How can a binder grip a surface where oily side chains lie among acids and amides? It has to cover the nonpolar groups while giving a partner to each polar group it takes out of water. That is the problem at this site on a bacterial dockerin domain-containing protein.

Target sequence: MRIFFIASTILLLSGPVAAQQPIPPIPPIPPGSEILLELGIIEYDAATGSGSVRMMMTSTVPIAGFQFDLVFEPAEVLLTTAYDGLAYNFGYTVGVGPTSGIVLGYSLTLVEIPPTILPEVLVIVGFQCDACPLGVPEICIENPVFSDVAANSIPTDVGPCASGVSDPDFLRGDCNTDGSANVADAIFLLTNLFSGGAVSTCVDGCDSNDDNSLNIADAIFFLSFLFNGGAPPAPPGVNFCGADPTADSLGCLVPGPCP

The binder is a nanobody of 123 residues, with binding loops CDR1, CDR2 and CDR3.

Starting design: EVQLLESGGGEVQPGGSLRLSCAASGFYLEIYAMSWYRQAPGKQREWVSTIDSLGKTEYAESVKGRFTISRDNAKNTLYLQMSSLRAEDTAVYYCAKRSLRREGGPPDDPQYWGQGTLVTVKP

Backbone model:
């Protein structure tokens, strides 16, 4: 009874286009948590000291409120504003504590933010650093509290600290930074992991499944893609350079040449 | 990956009706404001209708009373029910997802567009 709604979308027949599957799988969240809060794109203008960071959320349950601290190195960074994102879309009031680094979001009408499929921008937080000596500050998320409509805490994890050094465009799968995504990249990663080999100058290129961890799973994922018809590496993929569309802590200092 | 796929366009006589669909993937469409735009040959793109994440609808004056925007969250699909169609409604219709301010200028600029579906109202 189920398949008739799905199968027709792919066929290039004269009939009407079938409806798309509306609900893809929820992205992975660490076991034991319902919410993952991560740092996304950090933008910073050294001439003005003005910057912003996207707060990325993945959630398997509706939320009704949130609070977290942004902690900076150097510590003299002030929060200035919070805007946009899912909080804006659902009419949330979001306040920032400039010196405390606290970000607090709530709904006076008790509107819930529904679950997500992929990481989505919860809110963008603006900041000011008048004395950052060498570029964008390092940012960490601490003390997250997410709540449901009954004011119960929702189990939440946070992503790693990040700096806003703009990662250059890269090929995901180009771990050895030679401009090609091939078996040598899997060997490079495995040599680093197990034989004392060099660390990549573009760690994002080694994270083939984009899970924010470097381990044997990345090598197996990539080899499966190359030889066994497995899924391609996550965006930007292996064919064209691009930015990492998800914020993570791995980063890319010096990528290979772009094709 | 975010994708928007429009369908339901075609030829129709004046006074007729069509229902356009926009299937979304990669996000739950209820978490964003979703819009319909249209572009007639040789003209600029114009806004038609929006449904926001709270379910509030708005319409361009030229279509108010004739078009109805809606969504089905279980199917992750946006709709535009068009009735009393006129020759001036002939256009390619696009669904669109609202952009973030930093990514695309003002908050109302769409972040993503579908490929479009052609509606032709015969003279």
């Amino acid at each position: 009874m189920r398949i008739f709604f799905i199968a027709s979308t792919i066929l290039l027949l004269s009939g009407p286009v079938a409806a798309q599957q509306p609900i893809p799988p929820i992205p992975p969240i660490p076991p034991g948590s319902e919410i993952l809060l991560e740092l996304g794109i950090i933008e910073y203008d050294a001439a003005t000291g003005s910057g912003s960071v996207r707060m990325m959320m993945t959630s398997t349950v509706p939320i009704a409120g949130f609070q977290f601290d942004l902690v900076f190195e150097p510590a003299e960074v002030l929060l200035t504003t919070a805007y946009d994102g899912l909080a804006y879309n659902f009419g949330y009031t979001v306040g920032v504590g400039p010196t405390s680094g606290i970000v607090l979001g709530y709904s006076l009408t008790l509107v819930e933010i529904p679950p997500t499929i992929l990481p989505e921008v919860l809110v963008i937080v603006g900041f000011q650093c008048d004395a950052c000596p060498l570029g964008v500050p390092e940012i960490c998320i601490e003390n997250p509290v997410f709540s449901d409509v009954a004011a119960n805490s929702i189990p939440t994890d946070v992503g790693p600290c990040a700096s806003g050094v703009s990662d250059p465009d890269f090929l995901r799968g180009d771990c050895n930074t030679d401009g090609s995504a091939n078996v040598a990249d899997a060997i490079f990663l495995l040599t680093n992991l197990f034989s004392g080999g060099a660390v990549s100058t573009c760690v994002d290129g080694c994270d083939s499944n984009d899970d924010n961890s470097l381990n044997i799973a990345d090598a197996i994922f990539f080899l499966s893609f190359l030889f066994n018809g497995g899924a391609p590496p996550a965006p930007p993929g292996v064919n064209f350079c691009g930015a990492d569309p998800t914020a993570d802590s791995l980063g890319c200092l010096v990528p290979g040449p772009c094709p | 990956e975010v994708q928007l796929l429009e369908s339901g366009g075609g030829e129709v006589q004046p006074g007729g009706s069509l229902r356009l669909s926009c299937a979304a993937s990669g996000f739950y469409l209820e978490i964003y404001a979703m819009s319909w735009y249209r572009q007639a040959p040789g003209k600029q793109r114009e806004w038609v209708s929006t449904i926001d994440s709270l379910g509030k609808t708005e319409y361009a004056e030229s279509v108010k009373g004739r078009f109805t925007i809606s969504r089905d969250n279980a199917k992750n699909t946006l709709y535009l029910q068009m009735s009393s169609l006129r020759a001036e409604d002939t256009a390619v219709y696009y669904c669109a997802k609202r952009s973030l301010r930093r990514e695309g200028g003002p908050p109302d600029d769409p972040q993503y567009w579908g490929q479009g579906t052609l509606v032709t109202v015969k003279p």

Numbering runs sequentially along each chain, following no antibody scheme. All structures and outcomes here are computer predictions, not measurements.

## Round 1: Y32P

In CDR1, the binder's Tyr32 lies against target Glu120 and hydrogen-bonds to it. Is Y32P predicted to harm binding?

Yes, severely, and Tyr32 stays. No reliable complex emerges. Proline cannot make that side-chain hydrogen bond and may also distort the loop.

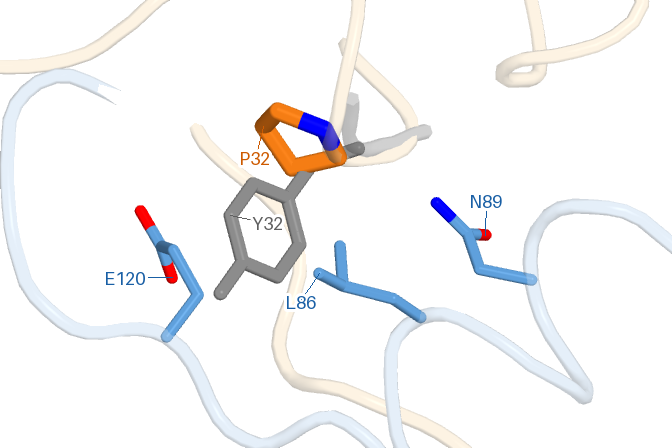
Y32P near target Leu86, Asn89 and Glu120, with the old side chain gray, the new one orange and target residues blue. The close-ups each come from a single predicted structure, whose polar contacts are dashed; the text follows the consensus of the predictions, so the two can differ.

## Round 2: Y28R, S53T, R101K

Binder Tyr28 rests on target Pro115, Thr116 and Ile117, Ser53 meets target Asn89 and Phe90, and Arg101 makes a backbone hydrogen bond to target Asp84. Would a variant with Y28R, S53T and R101K beat the starting design?

Probably not; it is predicted to fall far short and is dropped. It has no dependable placement, and no single substitution can be blamed.

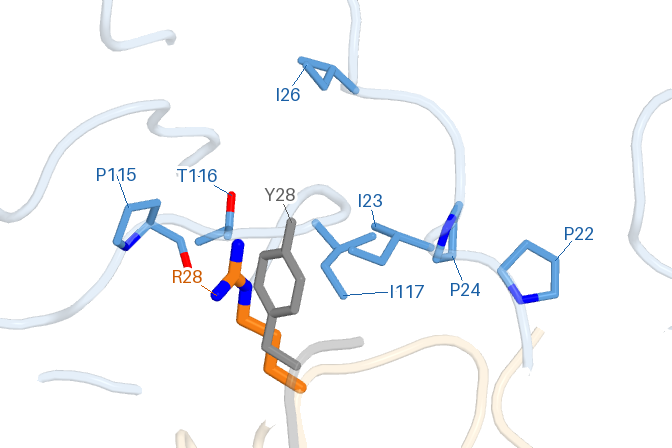
Y28R near target Pro115, Thr116 and Ile117.

## Round 3: Y28F

Y28F removes only the hydroxyl from the binder ring lying along target Pro115 to Ile117. What is the impact on binding strength?

Predicted strength drops sharply, so tyrosine remains. The variant's position is uncertain. The hydroxyl seems to matter, though the modelled contacts do not show why.

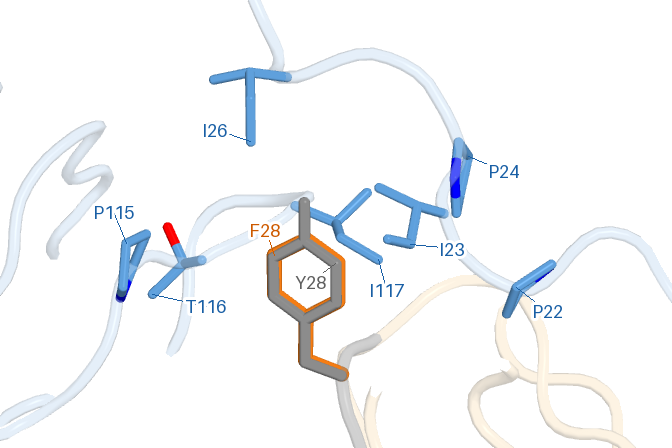
Y28F overlaid on the earlier pose, beside target Pro115, Thr116 and Ile117.

## Round 4: R102I

In CDR3, binder Arg102 forms a salt bridge with target Glu43 but sits near the like-charged target Arg54. Is R102I a help, a hindrance or neither?

A large predicted hindrance, and it is discarded. No convincing complex is found. An oily, branched side chain may be a poor match for these charged surroundings.

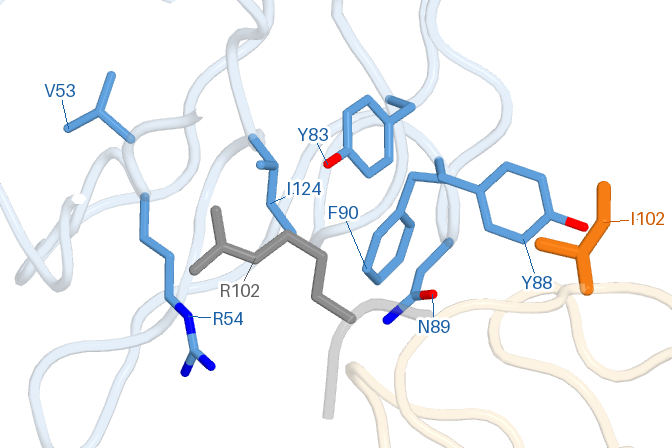
R102I overlaid on the earlier pose, with target Arg54, Tyr83 and Tyr88.

## Round 5: S53W

In CDR2, the binder's small Ser53 sits against target Asn89 and Phe90. Is S53W bad news for binding?

Yes, the prediction is much worse, and serine stays. The binder cannot be placed reliably, perhaps because tryptophan is too bulky to fit beside this helix.

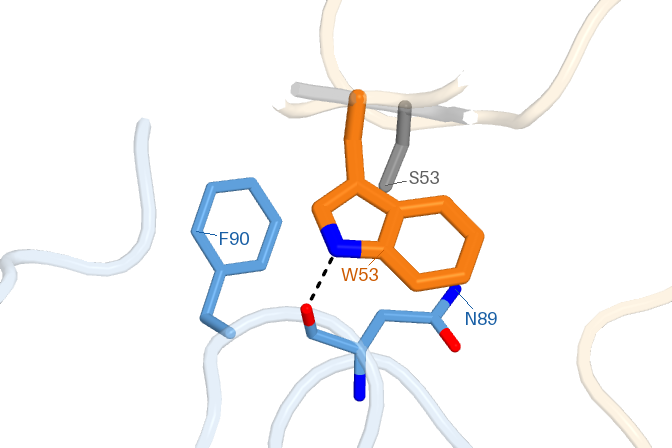
S53W beside target Asn89 and Phe90.

## Round 6: G26N, Y32W, L54V

Binder Gly26 only grazes target Pro24, Ile117, Leu118 and Glu120. Tyr32 hydrogen-bonds to target Glu120, and Leu54 leans on target Phe90 and Val111. Are G26N, Y32W and L54V together deleterious?

No; they are predicted to be advantageous, and all three enter the best design so far. Asn26 reaches target Leu118. Trp32 keeps the hydrogen bond and covers target Leu86 and Asn89, while Val54 makes little contact.

Elsewhere, binder Leu100 gains target Arg54, and binder Arg101 replaces Arg98 against target Tyr88. Binder Glu30 leaves target Pro114, and Arg102 loses its salt bridge. The broader ring at 32 plausibly helps, but this round cannot separate the substitutions.

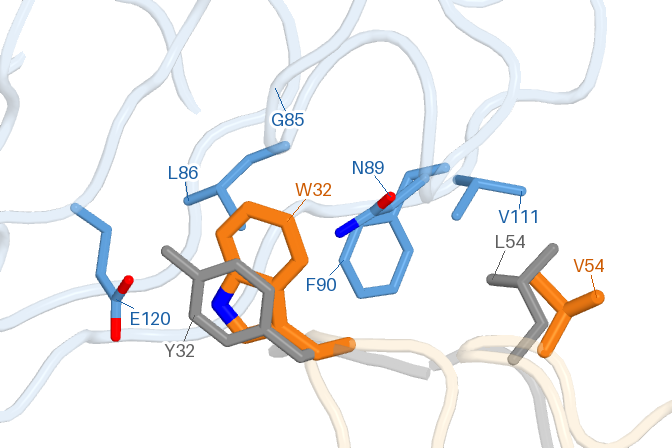
Y32W and L54V among target Leu86, Asn89, Phe90, Val111 and Glu120.

## Round 7: I31S

Binder Ile31 presses against target Leu86, Phe90, Pro114 and Glu120, with a backbone hydrogen bond to target Asn89. Would I31S beat the best design so far?

Most likely, by a wide predicted margin, and it is carried forward. Ser31 keeps the backbone bond and the Phe90 contact. Binder Ser53 settles against target Asn89, and Arg102 regains its salt bridge. A smaller residue may let the surrounding loops seat better, even though it touches less itself.

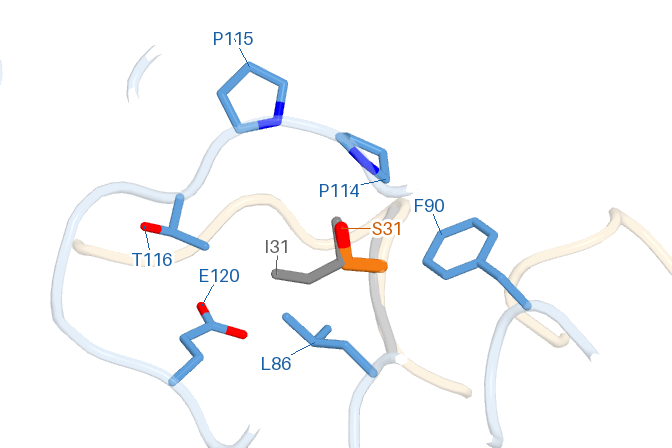
I31S among target Leu86, Phe90, Pro114 and Glu120.

## Round 8: F27R

Binder Phe27 merely brushes target Ile117 and Glu120. How does F27R affect binding strength?

Computed strength falls steeply, so Phe27 stays. No trustworthy complex results. Such slight contacts do not explain the loss; the ring may instead support the shape of CDR1.

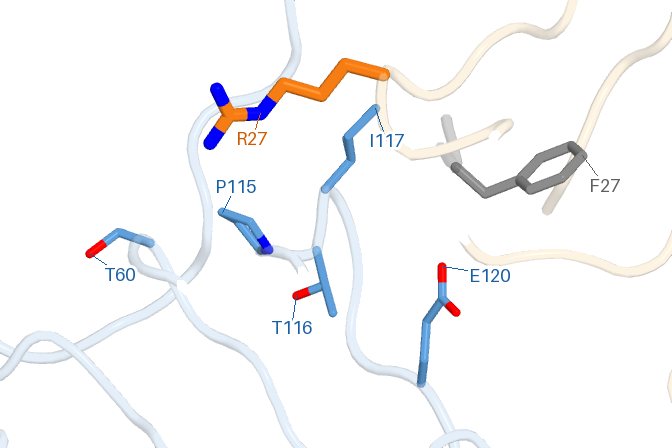
F27R overlaid on the earlier pose, near target Ile117 and Glu120.

## Round 9: W32Y

Binder Trp32 covers target Leu86, Asn89 and Glu120, hydrogen-bonding to the last. Does the reversal W32Y help, hinder or do neither?

It greatly hinders predicted binding, and tryptophan is kept. Tyrosine retains Leu86 and the Glu120 bond but loses Asn89, and the binder shifts. With this position isolated, the larger ring appears to matter for holding the binder against the helix.

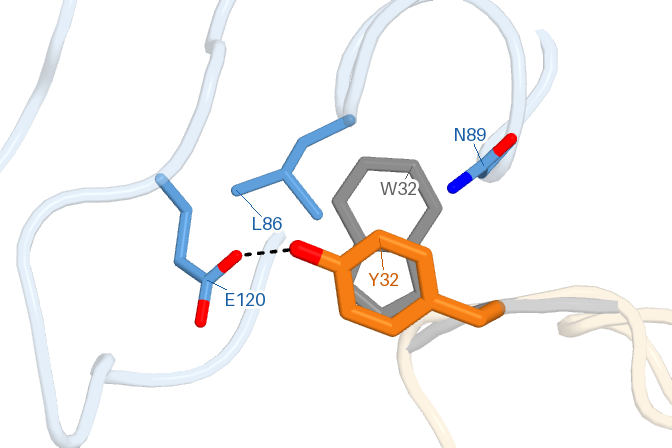
W32Y with the old binder overlaid on the new pose, near target Leu86, Asn89 and Glu120.

## Round 10: W32K

W32K puts a positive charge where the binder's ring meets target Leu86, Asn89 and the acidic Glu120. Is that bad news?

Yes, very bad in the prediction, and it is rejected. No clear binding arrangement emerges. Lysine could in principle pair with the acid, but a flexible chain probably cannot replace a broad, flat ring.

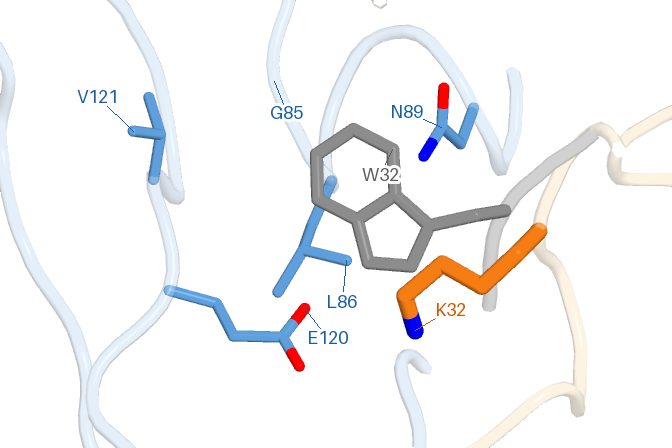
W32K overlaid on the earlier pose, near target Leu86, Asn89 and Glu120.

## Round 11: F27L, S53A, R98Y

Binder Phe27 skims target Ile117 and Glu120, while Ser53 touches target Phe90 and hydrogen-bonds to the backbone of target Asn89. Binder Arg98 also bonds to Asn89 and forms a salt bridge with target Asp84. Are F27L, S53A and R98Y deleterious?

Yes, strongly so in the model, and none is kept. The complex is too uncertain to read. Lost polar bonds are a plausible cause, though the effects cannot be separated.

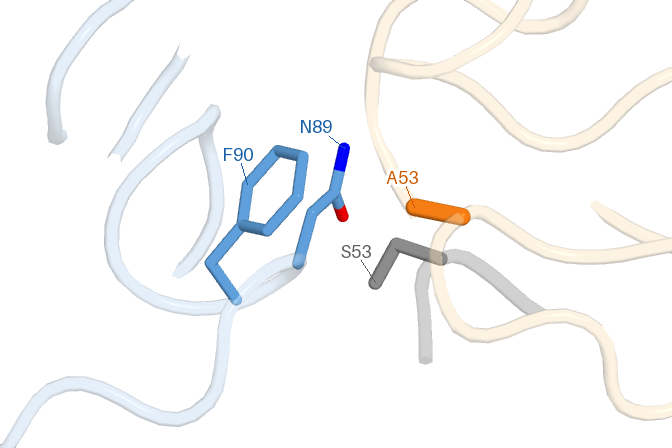
S53A beside target Asn89 and Phe90.

## Round 12: Y28T, S31I, R101K

Binder Tyr28 lines target Pro115 to Ile117, Ser31 meets target Asn89 and Phe90, and Arg101 meets target Asp84 and Tyr88. Would Y28T, S31I and R101K improve on the best design so far?

Probably not; predicted binding is far weaker, and the variant is dropped. It has no reliable placement. Rounds 3 and 7 cast suspicion on the first two substitutions, but R101K is not cleared.

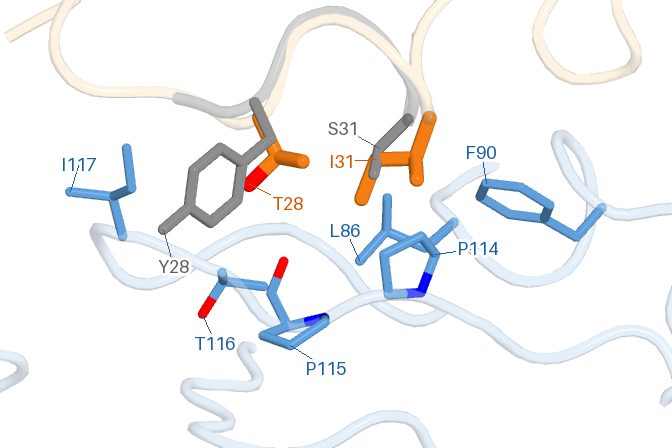
S31I and Y28T overlaid on the earlier pose, near target Leu86, Phe90 and Pro114 to Ile117.

## Round 13: F27I, E30R, R98G

Binder Phe27 lies at the edge of target Ile117 and Glu120, Glu30 is again against target Pro114, and Arg98 bonds to target Asp84 and Asn89. What do F27I, E30R and R98G do to binding strength?

Modelled strength decreases greatly, and the set is discarded. No credible complex appears. Glycine cannot supply arginine's bonds and may loosen CDR3, although either CDR1 substitution could contribute.

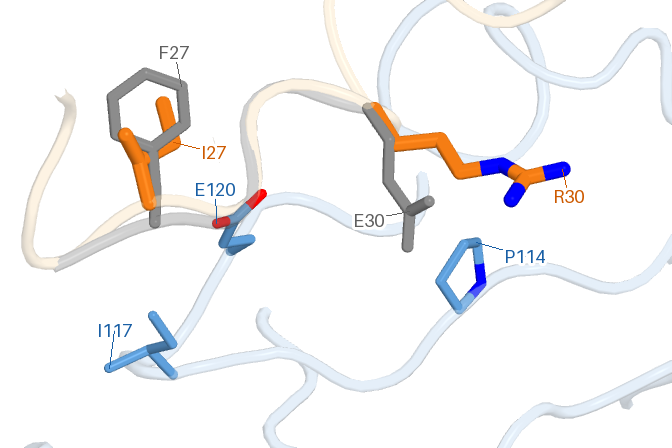
E30R and F27I overlaid on the earlier pose, near target Pro114, Ile117 and Glu120.

## Round 14: N26G, E30I, W32Y

Binder Asn26 touches target Leu118, Glu30 touches target Pro114, and Trp32 spans target Leu86, Asn89 and Glu120. What is the verdict on N26G, E30I and W32Y?

A major predicted hindrance, so none is adopted. Gly26 and Ile30 hardly reach the target, and Tyr32 keeps the Glu120 bond but loses Asn89. Judging by round 9, W32Y could be enough to explain the drop.

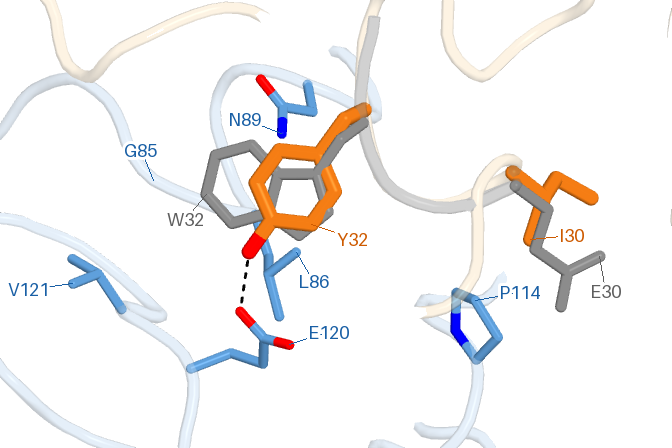
W32Y and E30I near target Leu86, Asn89, Pro114 and Glu120.

## Round 15: E103F

In CDR3, binder Glu103 rests on target Thr81 and Tyr83. Is E103F bad news for binding?

No, the prediction is about even, and Glu103 stays. Phe103 lies instead against target Glu43, Ser50, Gly51 and Ser52, with a backbone hydrogen bond to Glu43. It seems to trade one patch for another of similar worth.

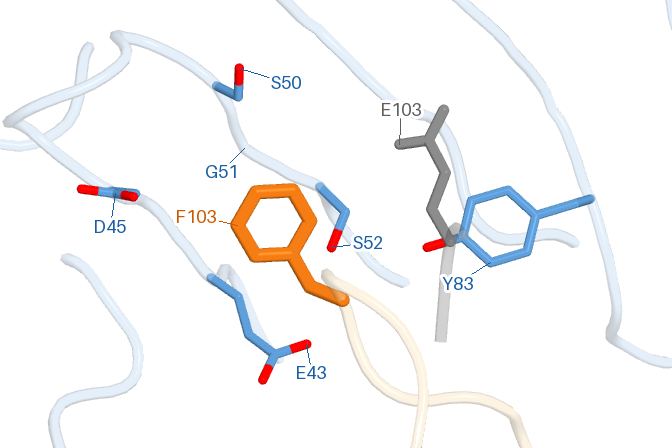
E103F with the old binder overlaid on the new pose, near target Glu43, Ser50 to Ser52 and Tyr83.

## Round 16: N26F

Binder Asn26 sits against Leu118 in a target loop. Is N26F deleterious?

No, it is predicted to be roughly neutral, and Asn26 remains. Phe26 touches target Ile23 as well as Leu118, and Trp32 gains target Gly85, but Arg102 loses its salt bridge. These changes may cancel, or each may matter little.

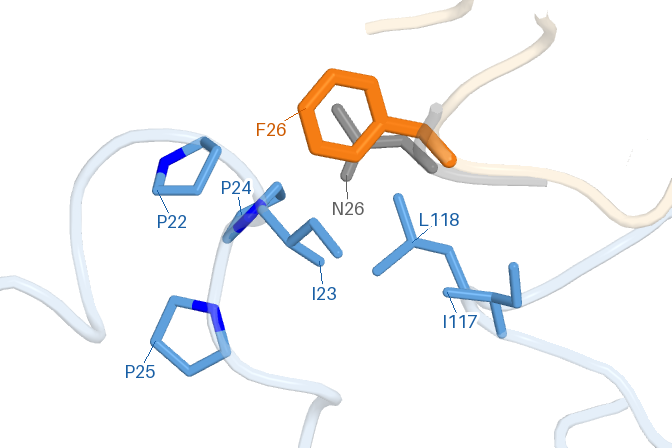
N26F near target Ile23, Ile117 and Leu118.

## Round 17: S53W

Binder Ser53 touches target Asn89 and Phe90 and, unlike in round 5, hydrogen-bonds to the Asn89 backbone. Would S53W beat the best design so far in this setting?

Probably not; it is expected to fall far short, and serine stays. Again no dependable complex forms. Crowding against the helix would account for both results.

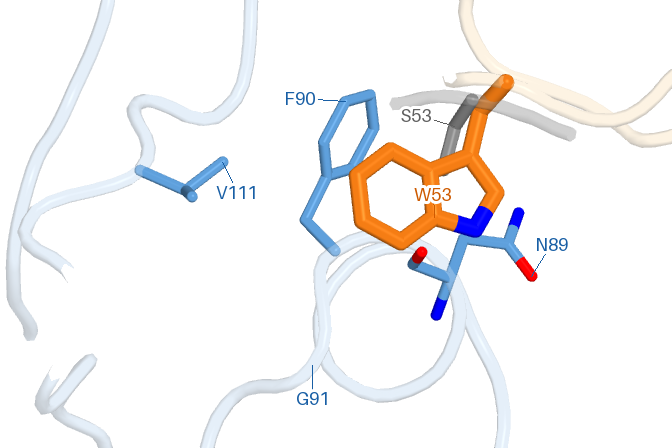
S53W near target Asn89, Phe90, Gly91 and Val111.

## What the target asks of a binder

The best design overall comes from round 7 and carries G26N, I31S, Y32W and L54V. Its predicted binding is far better than that of the starting design, with moderate confidence in the modelled interface.

Final design: EVQLLESGGGEVQPGGSLRLSCAASNFYLESWAMSWYRQAPGKQREWVSTIDSVGKTEYAESVKGRFTISRDNAKNTLYLQMSSLRAEDTAVYYCAKRSLRREGGPPDDPQYWGQGTLVTVKP

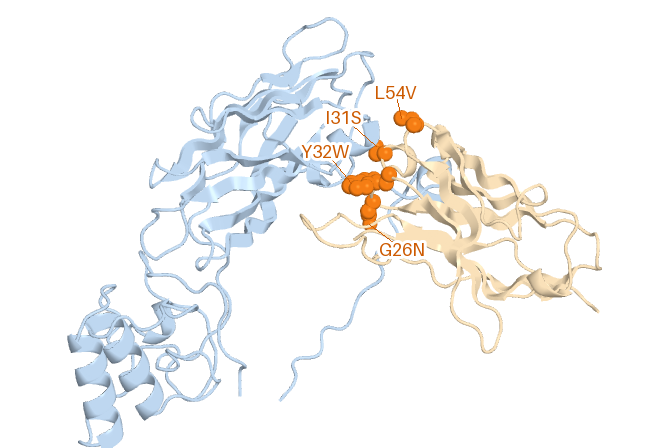
The final complex, with the target pale blue, the binder pale orange and side chains that differ from the start as orange spheres.

The predictions favor a broad ring and small polar neighbors against the target helix around Leu86, Asn89 and Phe90. Binder Trp32 supplies the ring and a hydrogen bond to target Glu120, while Ser31 and Ser53 fit close to Asn89 and Phe90. They also favor binder Tyr28, hydroxyl included, along target Pro115 to Ile117, and keeping Phe27 despite its slight contact.

In CDR3, arginine is favored over isoleucine at 102, though its salt bridge to target Glu43 can disappear with no net penalty. Binder Arg98 and Arg101 engage target Asp84 and seem worth keeping, but neither is changed alone. Binder Leu100 also makes contact and is untested. Positions 26 and 103 accept phenylalanine without gain.

The predictions argue against bulk at binder positions 31 and 53, against tyrosine, lysine or proline at 32, and against arginine at 27. On this surface, a side chain that touches more of the target does not always make a better design.